The starting design is a 78-residue minibinder that lays its first strand alongside the last strand of a carbohydrate porin from an unclassified Hydrococcus, extending the target's sheet. Its first helix rests across that sheet and the nearby loops.

Target sequence: MSRFGRQNPIYRLIESGGIGLEYEFNDRLSLGLGYYNQEAEDSKSGDGLFNGDYSASAKLEFEPNEQFLLALLYVHAYNDTNLATGTGSLRSQLDLNRPVIGNSYSLETSWQLHPNFAIGGWVGFTDAIVLNLGEADVWNYALTLAFPDVGGEGNLLGVIVGQEPKLTNTSGFLIDGKKSDPDTSLHLEAFYRYQIRDNISITPGLIWITAPDHNNDNGDFVVLTIRTTFDF

Starting binder sequence: GIRITIVFSIIVPDLTGKNDEAILSSFRSFLRSFFSYLLYKDESEDIYNKYKKLYKKNKKKGKKYLILIILYIKIDIN

The predicted pose of the binder on its target:
Amino acid sequence: MSRFGRQNPIYRLIESGGIGLEYEFNDRLSLGLGYYNQEAEDSKSGDGLFNGDYSASAKLEFEPNEQFLLALLYVHAYNDTNLATGTGSLRSQLDLNRPVIGNSYSLETSWQLHPNFAIGGWVGFTDAIVLNLGEADVWNYALTLAFPDVGGEGNLLGVIVGQEPKLTNTSGFLIDGKKSDPDTSLHLEAFYRYQIRDNISITPGLIWITAPDHNNDNGDFVVLTIRTTFDF
Amino acid sequence: GIRITIVFSIIVPDLTGKNDEAILSSFRSFLRSFFSYLLYKDESEDIYNKYKKLYKKNKKKGKKYLILIILYIKIDIN
Repeated sequence: MSRFGRQNPIYRLIESGGIGLEYEFNDRLSLGLGYYNQEAEDSKSGDGLFNGDYSASAKLEFEPNEQFLLALLYVHAYNDTNLATGTGSLRSQLDLNRPVIGNSYSLETSWQLHPNFAIGGWVGFTDAIVLNLGEADVWNYALTLAFPDVGGEGNLLGVIVGQEPKLTNTSGFLIDGKKSDPDTSLHLEAFYRYQIRDNISITPGLIWITAPDHNNDNGDFVVLTIRTTFDF
Repeated sequence: GIRITIVFSIIVPDLTGKNDEAILSSFRSFLRSFFSYLLYKDESEDIYNKYKKLYKKNKKKGKKYLILIILYIKIDIN
């Protein structure tokens, strides 16, 4: 998981309720494997009749020291009506009422260049096969900046700039007469976690979403938020 | 142990888009990311349904913006 809060959207392709294994090759290198299958019994009646969804994941993590993390992630997902990302543009979800096989690849990194500064992020690519129709390309990425202990030990300033899943190409079909989303939506976020005590933190934040649905014709979202956490 | 999380948010969406269903889907996608980031769980659907009703009502009235205020409290027991 990213220590800086925002999670790579590719993890949303992983269904809940599954099993996983982790192998540590050494102190610096590990492999995680996971498999999920959605239970049909607990869904709405329509969902239950058509729900053969599953996902399988593999994650290779390389952490040669405490300051550097590199992860390679692969997710194979099968969904019977769409690409079940739950994020990004409507077009990138491929809600075409046809089975979709998604092969998603992601690179994640975090590099603490100074005790008070880390840079990181992720890039993800999904090659989606819409059965008996065609293929689609979906991209997502983010850049993260973290400033640990700025303003006091235990505090954290975070900045995130990202693109949620975006449809960049189709082959064999069009969505709304196009092969891609028309524009680029950005997720812009800044937050400051203030650690009042070891067990109490308060985190004001600002989130700005431009051109929602990757479309400049749409109005922006602006979010002001405060999170307070008590641990006992 | 017990973890108590309190989230207060002011969300200001622009209602001037061309395709209501696409805008609503984008907001739903945002909420799922937002709640996963803040609360490590997916309770976004209840908030989305409330927003969807307010969006349609205020857009019919010709409003340009909607102000949504969320107060959410989560209690986790280990």

Backbone hydrogen bonds join alternate binder residues from Ile2 to Asp14 with the target stretch running from Phe232 back to Asp220. Binder Arg3 forms a salt bridge with target Asp231, while Phe27, Phe30 and Phe34 of the binder's helix lie against target Phe221, Val223 and Thr225.

Every structure and effect described here is computed, not measured. Each candidate makes mutations in the parent, the best binder so far.

What happens with threonine in place of Ser26 and serine in place of Arg32, both in the binder's helix?

Prediction: Binding is about the same, and the parent stays. Thr26 still touches target Pro212 but lacks serine's hydrogen bond to the backbone of target Asp213. Ser32 replaces a like-charge encounter with target Arg12 with a hydrogen bond, while binder Leu38 loses hold of target Arg227. Gains and losses may cancel.

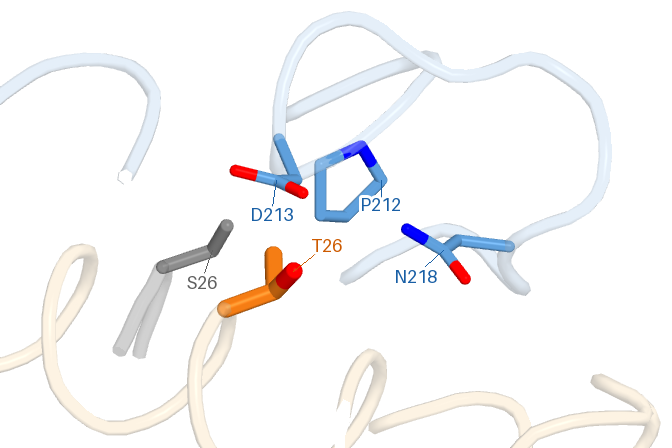
Threonine (orange) in place of Ser26 (gray), with target Pro212, Asp213 and Asn218 in blue. Here and below, any dashes link polar atoms that lie close in one sampled model; some don't hold up in repeat predictions, and the text doesn't count them.

What about leucine in place of Lys18, in a loop, with methionine in place of Tyr37, in the helix?

Prediction: The predicted effect is neutral, so neither mutation is kept. Lys18 rested against target Asp217, and Tyr37 against target Gly5 and Arg6; their replacements only graze Asp217 and Arg6. New contacts from binder Ser33 and Ser36 to target Arg3 may compensate.

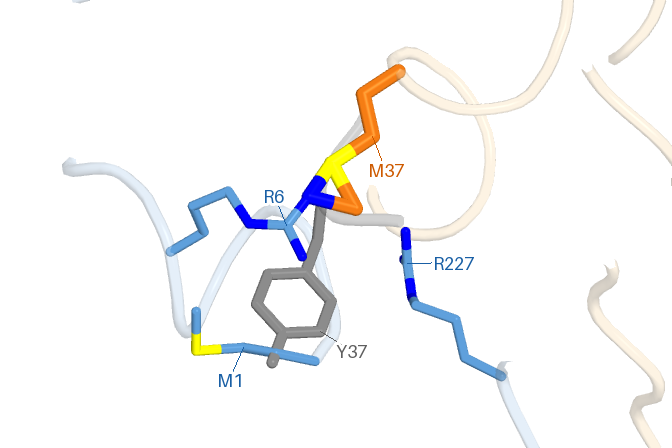
Methionine in place of Tyr37, with the old binder overlaid on the new pose, near target Met1, Arg6 and Arg227.

How does the binder fare with leucine in place of Ser9, in the pairing strand, together with methionine in place of Tyr37?

Prediction: This candidate is predicted to bind better and becomes the parent. Leu9 gives up serine's hydrogen bond to target Thr225 but stays against it, and Met37 now meets target Ser2 and Gln7. Binder Phe8 and Phe30 gain contact with target Ile226 and Phe221, respectively, although binder Asp14 loses its backbone bond to target Asp220. Leucine may suit this largely nonpolar stretch of sheet, but neither mutation is tested alone.

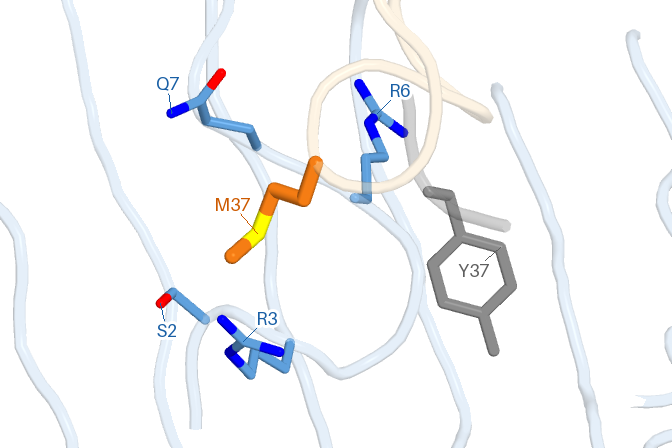
Methionine in place of Tyr37, with the old binder overlaid on the new pose, near target Ser2, Arg3, Arg6 and Gln7.

What does lysine in place of Ala22 do in the helix?

Prediction: The predicted effect is negative, and alanine stays. Ala22 sits against target Asp213, whereas lysine finds no lasting partner despite its complementary charge. Binder Glu21 and Ser29 also come away from target Leu90 and Thr87, suggesting that a small side chain here helps the helix settle.

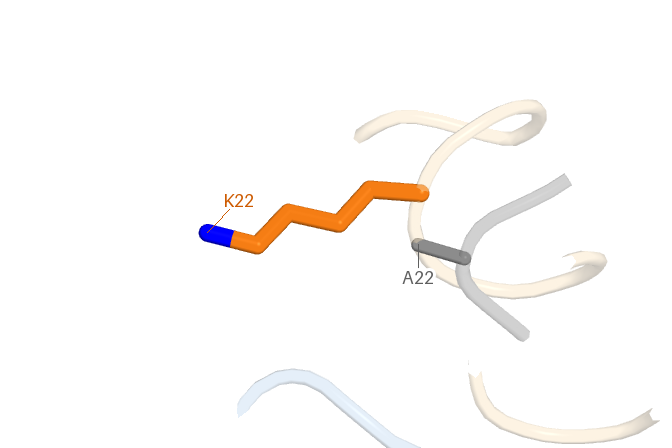
Lysine in place of Ala22, with the old binder overlaid on the new pose and no target residue near enough to draw.

What follows from aspartate in place of Phe8, in the strand, and glutamine in place of Ser29, in the helix?

Prediction: The pair is predicted to bind worse and is dropped. Asp8 keeps the backbone bond to target Ile226 but loses the ring's packing against it. Gln29 adds a hydrogen bond to target Thr87 and lacks serine's bond to target Glu164. Aspartate is generally a poor fit in a strand beside a hydrophobic neighbor, though either mutation could be responsible.

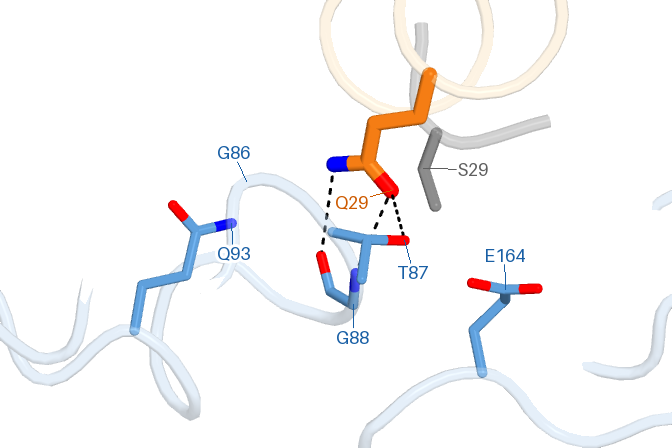
Glutamine in place of Ser29, with target Gly86, Thr87, Gly88, Gln93 and Glu164.

And leucine in place of Asp14, at the strand's end, with tyrosine in place of Leu38, in the helix?

Prediction: Little changes in predicted binding, and the parent stands. Leu14 stays against target Gly219 and restores the backbone bond to target Asp220. Tyr38 keeps contact with target Arg227 and adds a hydrogen bond to target Glu189. These gains may be offset as binder Ser25 and Ser29 lose target Leu90 and Glu164.

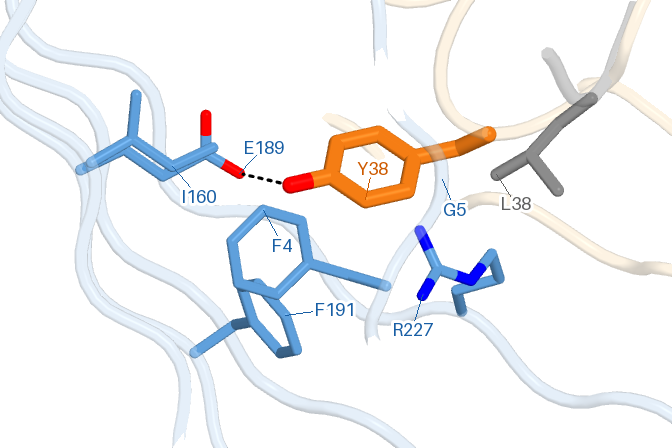
Tyrosine in place of Leu38, among target residues including Glu189, Phe191 and Arg227.

How does the strand respond to glutamate in place of Val12?

Prediction: The candidate is predicted to bind far worse, so valine remains. Val12 pairs through its backbone with target Val222, which Glu12 hardly reaches, and binder Asp14 slips off target Gly219. Exchanging a strand-favoring, nonpolar residue for a charged one probably loosens this end of the pairing.

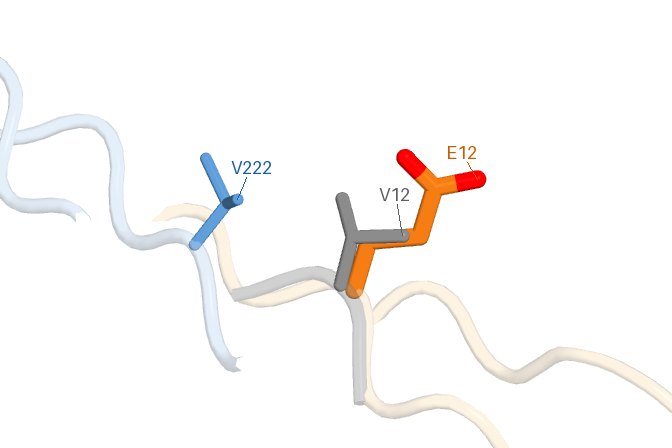
Glutamate in place of Val12, beside target Val222.

What is the effect of glutamine in place of Pro13, one position along?

Prediction: The predicted effect is positive, and Gln13 joins the parent. Proline only brushes target Phe221 in the parent. Glutamine lies against that ring and hydrogen-bonds to the backbone of target Gly219 and Asp220. Unlike proline it can donate hydrogen bonds, which likely suits the spot where the target's loop becomes a strand.

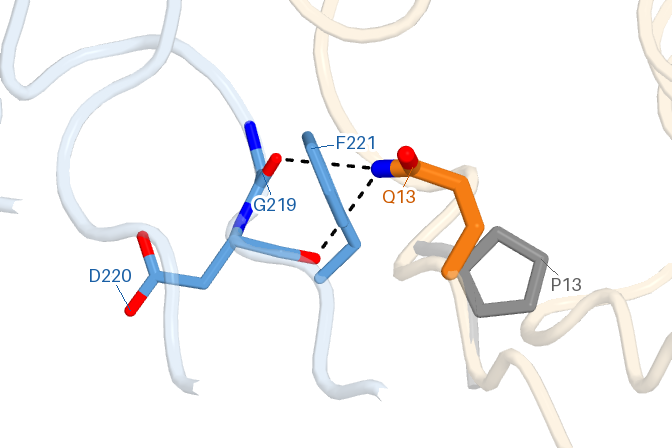
Glutamine in place of Pro13, with target Gly219, Asp220 and Phe221.

What if the strand carries histidine in place of Phe8?

Prediction: It is predicted to bind about as well, and Phe8 is retained. The backbone bond to target Ile226 survives while the side-chain packing goes. That packing therefore seems dispensable, and its loss alone is unlikely to explain the earlier candidate with Asp8.

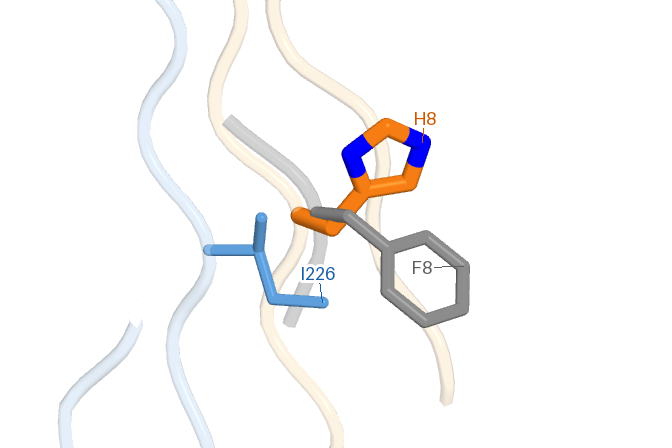
Histidine in place of Phe8, beside target Ile226.

What comes of aspartate in place of Asn19, in the loop, together with threonine in place of Ser26?

Prediction: Better binding is predicted, and both mutations carry forward. Asn19 scarcely met target Asn218, but Asp19 bonds to it through its own backbone, despite lying near the like charge of target Asp213. Thr26 keeps the contact with target Pro212 and adds a hydrogen bond to the backbone of Asp213. Together they may secure this target loop. Thr26 also appeared in an earlier neutral pair, and the gain cannot be assigned to either mutation.

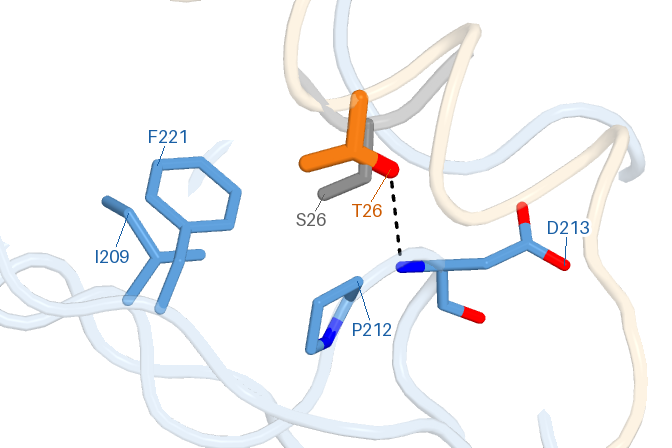
Threonine in place of Ser26, with target Ile209, Pro212, Asp213 and Phe221.

How about isoleucine in place of Val12, in the strand, and valine in place of Ile23, in the helix?

Prediction: No real change is predicted, and the parent is kept. Ile12 preserves the backbone bond to target Val222, and Val23 still rests on target Asn218. Both swaps retain a branched, nonpolar side chain, which may matter more than exact size.

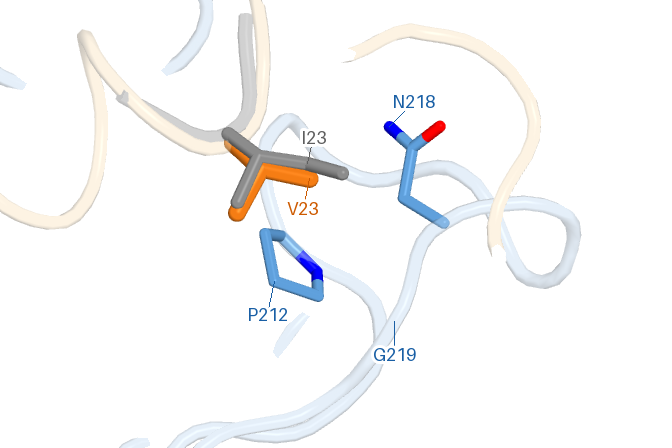
Valine in place of Ile23, with target Pro212, Asn218 and Gly219.

What does proline in place of Gln13 do in this parent?

Prediction: The predicted effect is strongly negative, and glutamine stays. Proline loses the hydrogen bonds to target Gly219 and Asp220 and the contact with target Phe221. Binder Asp14 and Asp19 also lose their bonds to target Asp220 and Asn218, so Gln13 appears to support its neighbors as well.

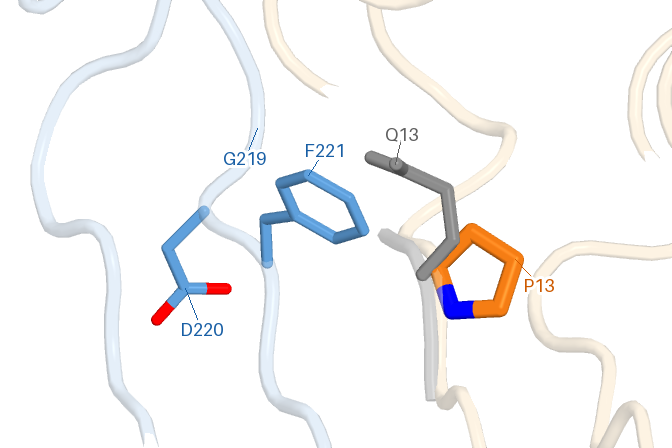
Proline in place of Gln13, with target Gly219, Asp220 and Phe221.

How does the helix take tyrosine in place of Phe34?

Prediction: This candidate is predicted to bind worse and is set aside. Either ring lies against target Ile207 and Thr225, while farther away binder Asp19 loses its bond to target Asn218. The local contacts do not explain the result, though burying an unpaired hydroxyl could carry a cost.

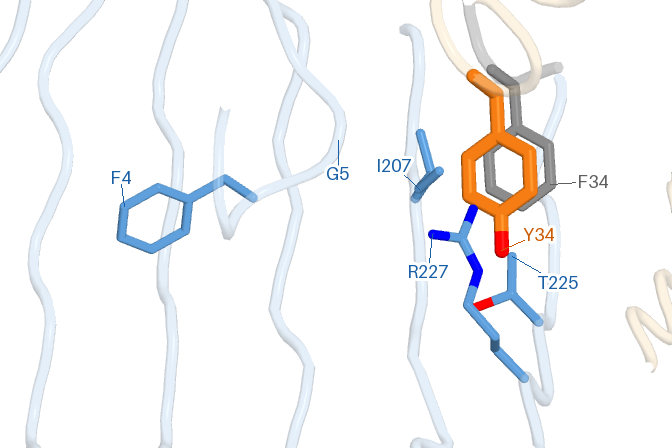
Tyrosine in place of Phe34, among target residues including Ile207, Thr225 and Arg227.

And valine in place of Ile11, in the strand?

Prediction: Predicted binding holds level, leaving the parent unchanged. Valine touches target Val223 as isoleucine does, so the extra carbon seems to add little.

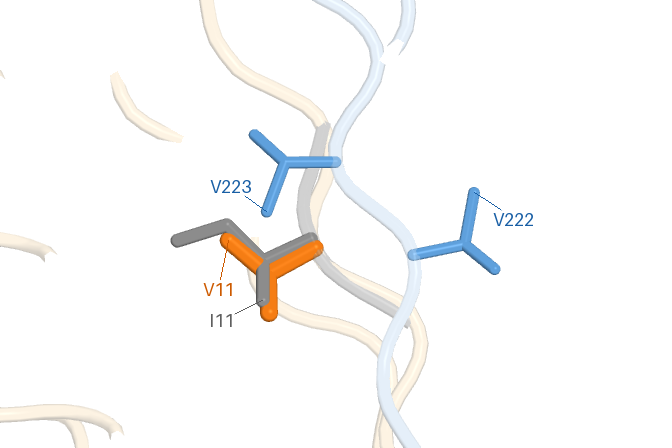
Valine in place of Ile11, with target Val222 and Val223.

What happens with methionine in place of Arg3, early in the strand, and serine in place of Gly17, in the loop?

Prediction: Far worse binding is predicted, and both are discarded. Met3 still touches target Thr229 but cannot form the salt bridge to target Asp231, and binder Ile2 and Ile4 lose their packing against target Phe232. Ser17 gains a hydrogen bond to target Asn218, which glycine only skimmed, while binder Gln13 loses its bond to target Gly219. Both ends of the strand seem disturbed, and either mutation may contribute.

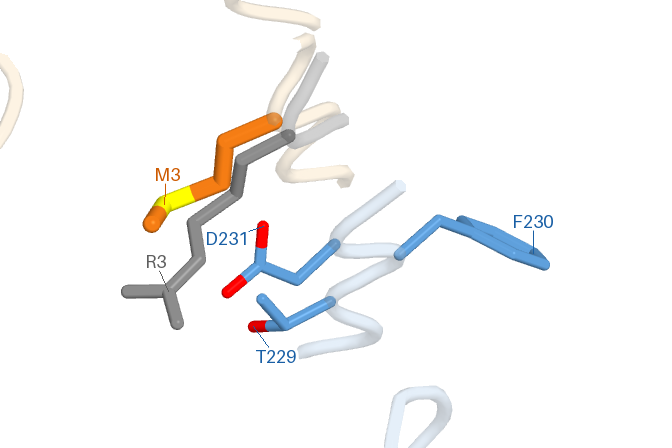
Methionine in place of binder Arg3, with target Thr229, Phe230 and Asp231.

What about methionine in place of Ile6, in the strand, with tryptophan in place of Phe34?

Prediction: The predicted effect is negative, so the parent remains. Met6 keeps the backbone bond to target Thr228. Trp34 still lies on target Ile207 and Thr225, and also reaches target Arg6 and hydrogen-bonds to target Glu189. However, binder Gln13 and Asp19 lose bonds to target Asp220 and Asn218. The larger ring may shift the binder, though its effect cannot be separated from that of Met6.

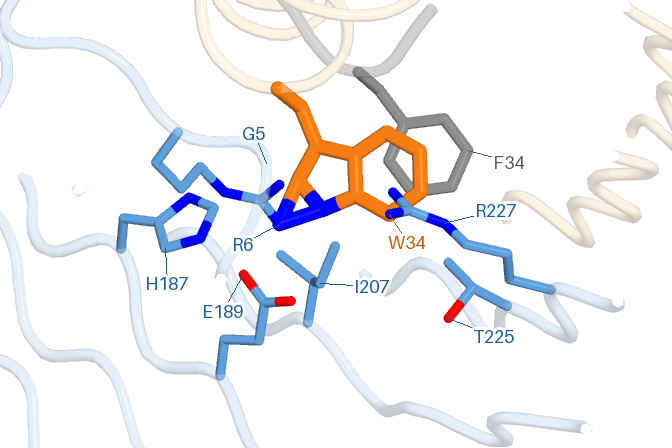
Tryptophan in place of Phe34, among target residues including Arg6, Glu189, Ile207 and Thr225.

The best design overall carries Leu9, Gln13, Asp19, Thr26 and Met37. It is predicted to bind far better than the starting design, with a confidently modelled interface.

Final binder sequence: GIRITIVFLIIVQDLTGKDDEAILSTFRSFLRSFFSMLLYKDESEDIYNKYKKLYKKNKKKGKKYLILIILYIKIDIN

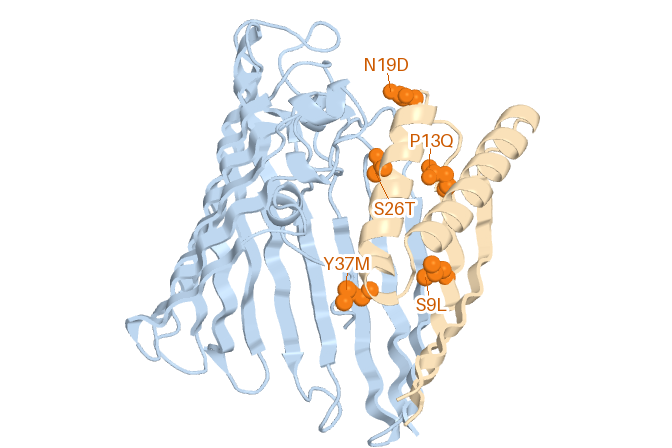
The whole final complex, with the target pale blue, the binder pale orange and the side chains that differ from the start as orange spheres.

Against this target, the predictions favor a binder strand that pairs along target residues 220 to 232 and is held at both ends. At one end, binder Gln13 supplies hydrogen bonds to the target's backbone, the best-supported side-chain preference here. At the other, binder Arg3 pairs with target Asp231, though its contribution is not isolated. Between them, nonpolar side chains fit: leucine at binder position 9, and valine or isoleucine at 11 and 12, while position 8 accepts histidine as well as phenylalanine.

In the binder's helix, the favored pattern is a small alanine at 22 and phenylalanines at 27, 30 and 34 covering the target's sheet. Binder Asp19 and Thr26 are favored as a pair beside the target loop from Pro212 to Asn218, whereas Met37 has no steady contact in the final model. The predictions argue against glutamate at binder position 12, proline at 13, lysine at 22 and tyrosine at 34, and, less certainly, against tryptophan at 34, aspartate at 8 or removing the positive charge at 3.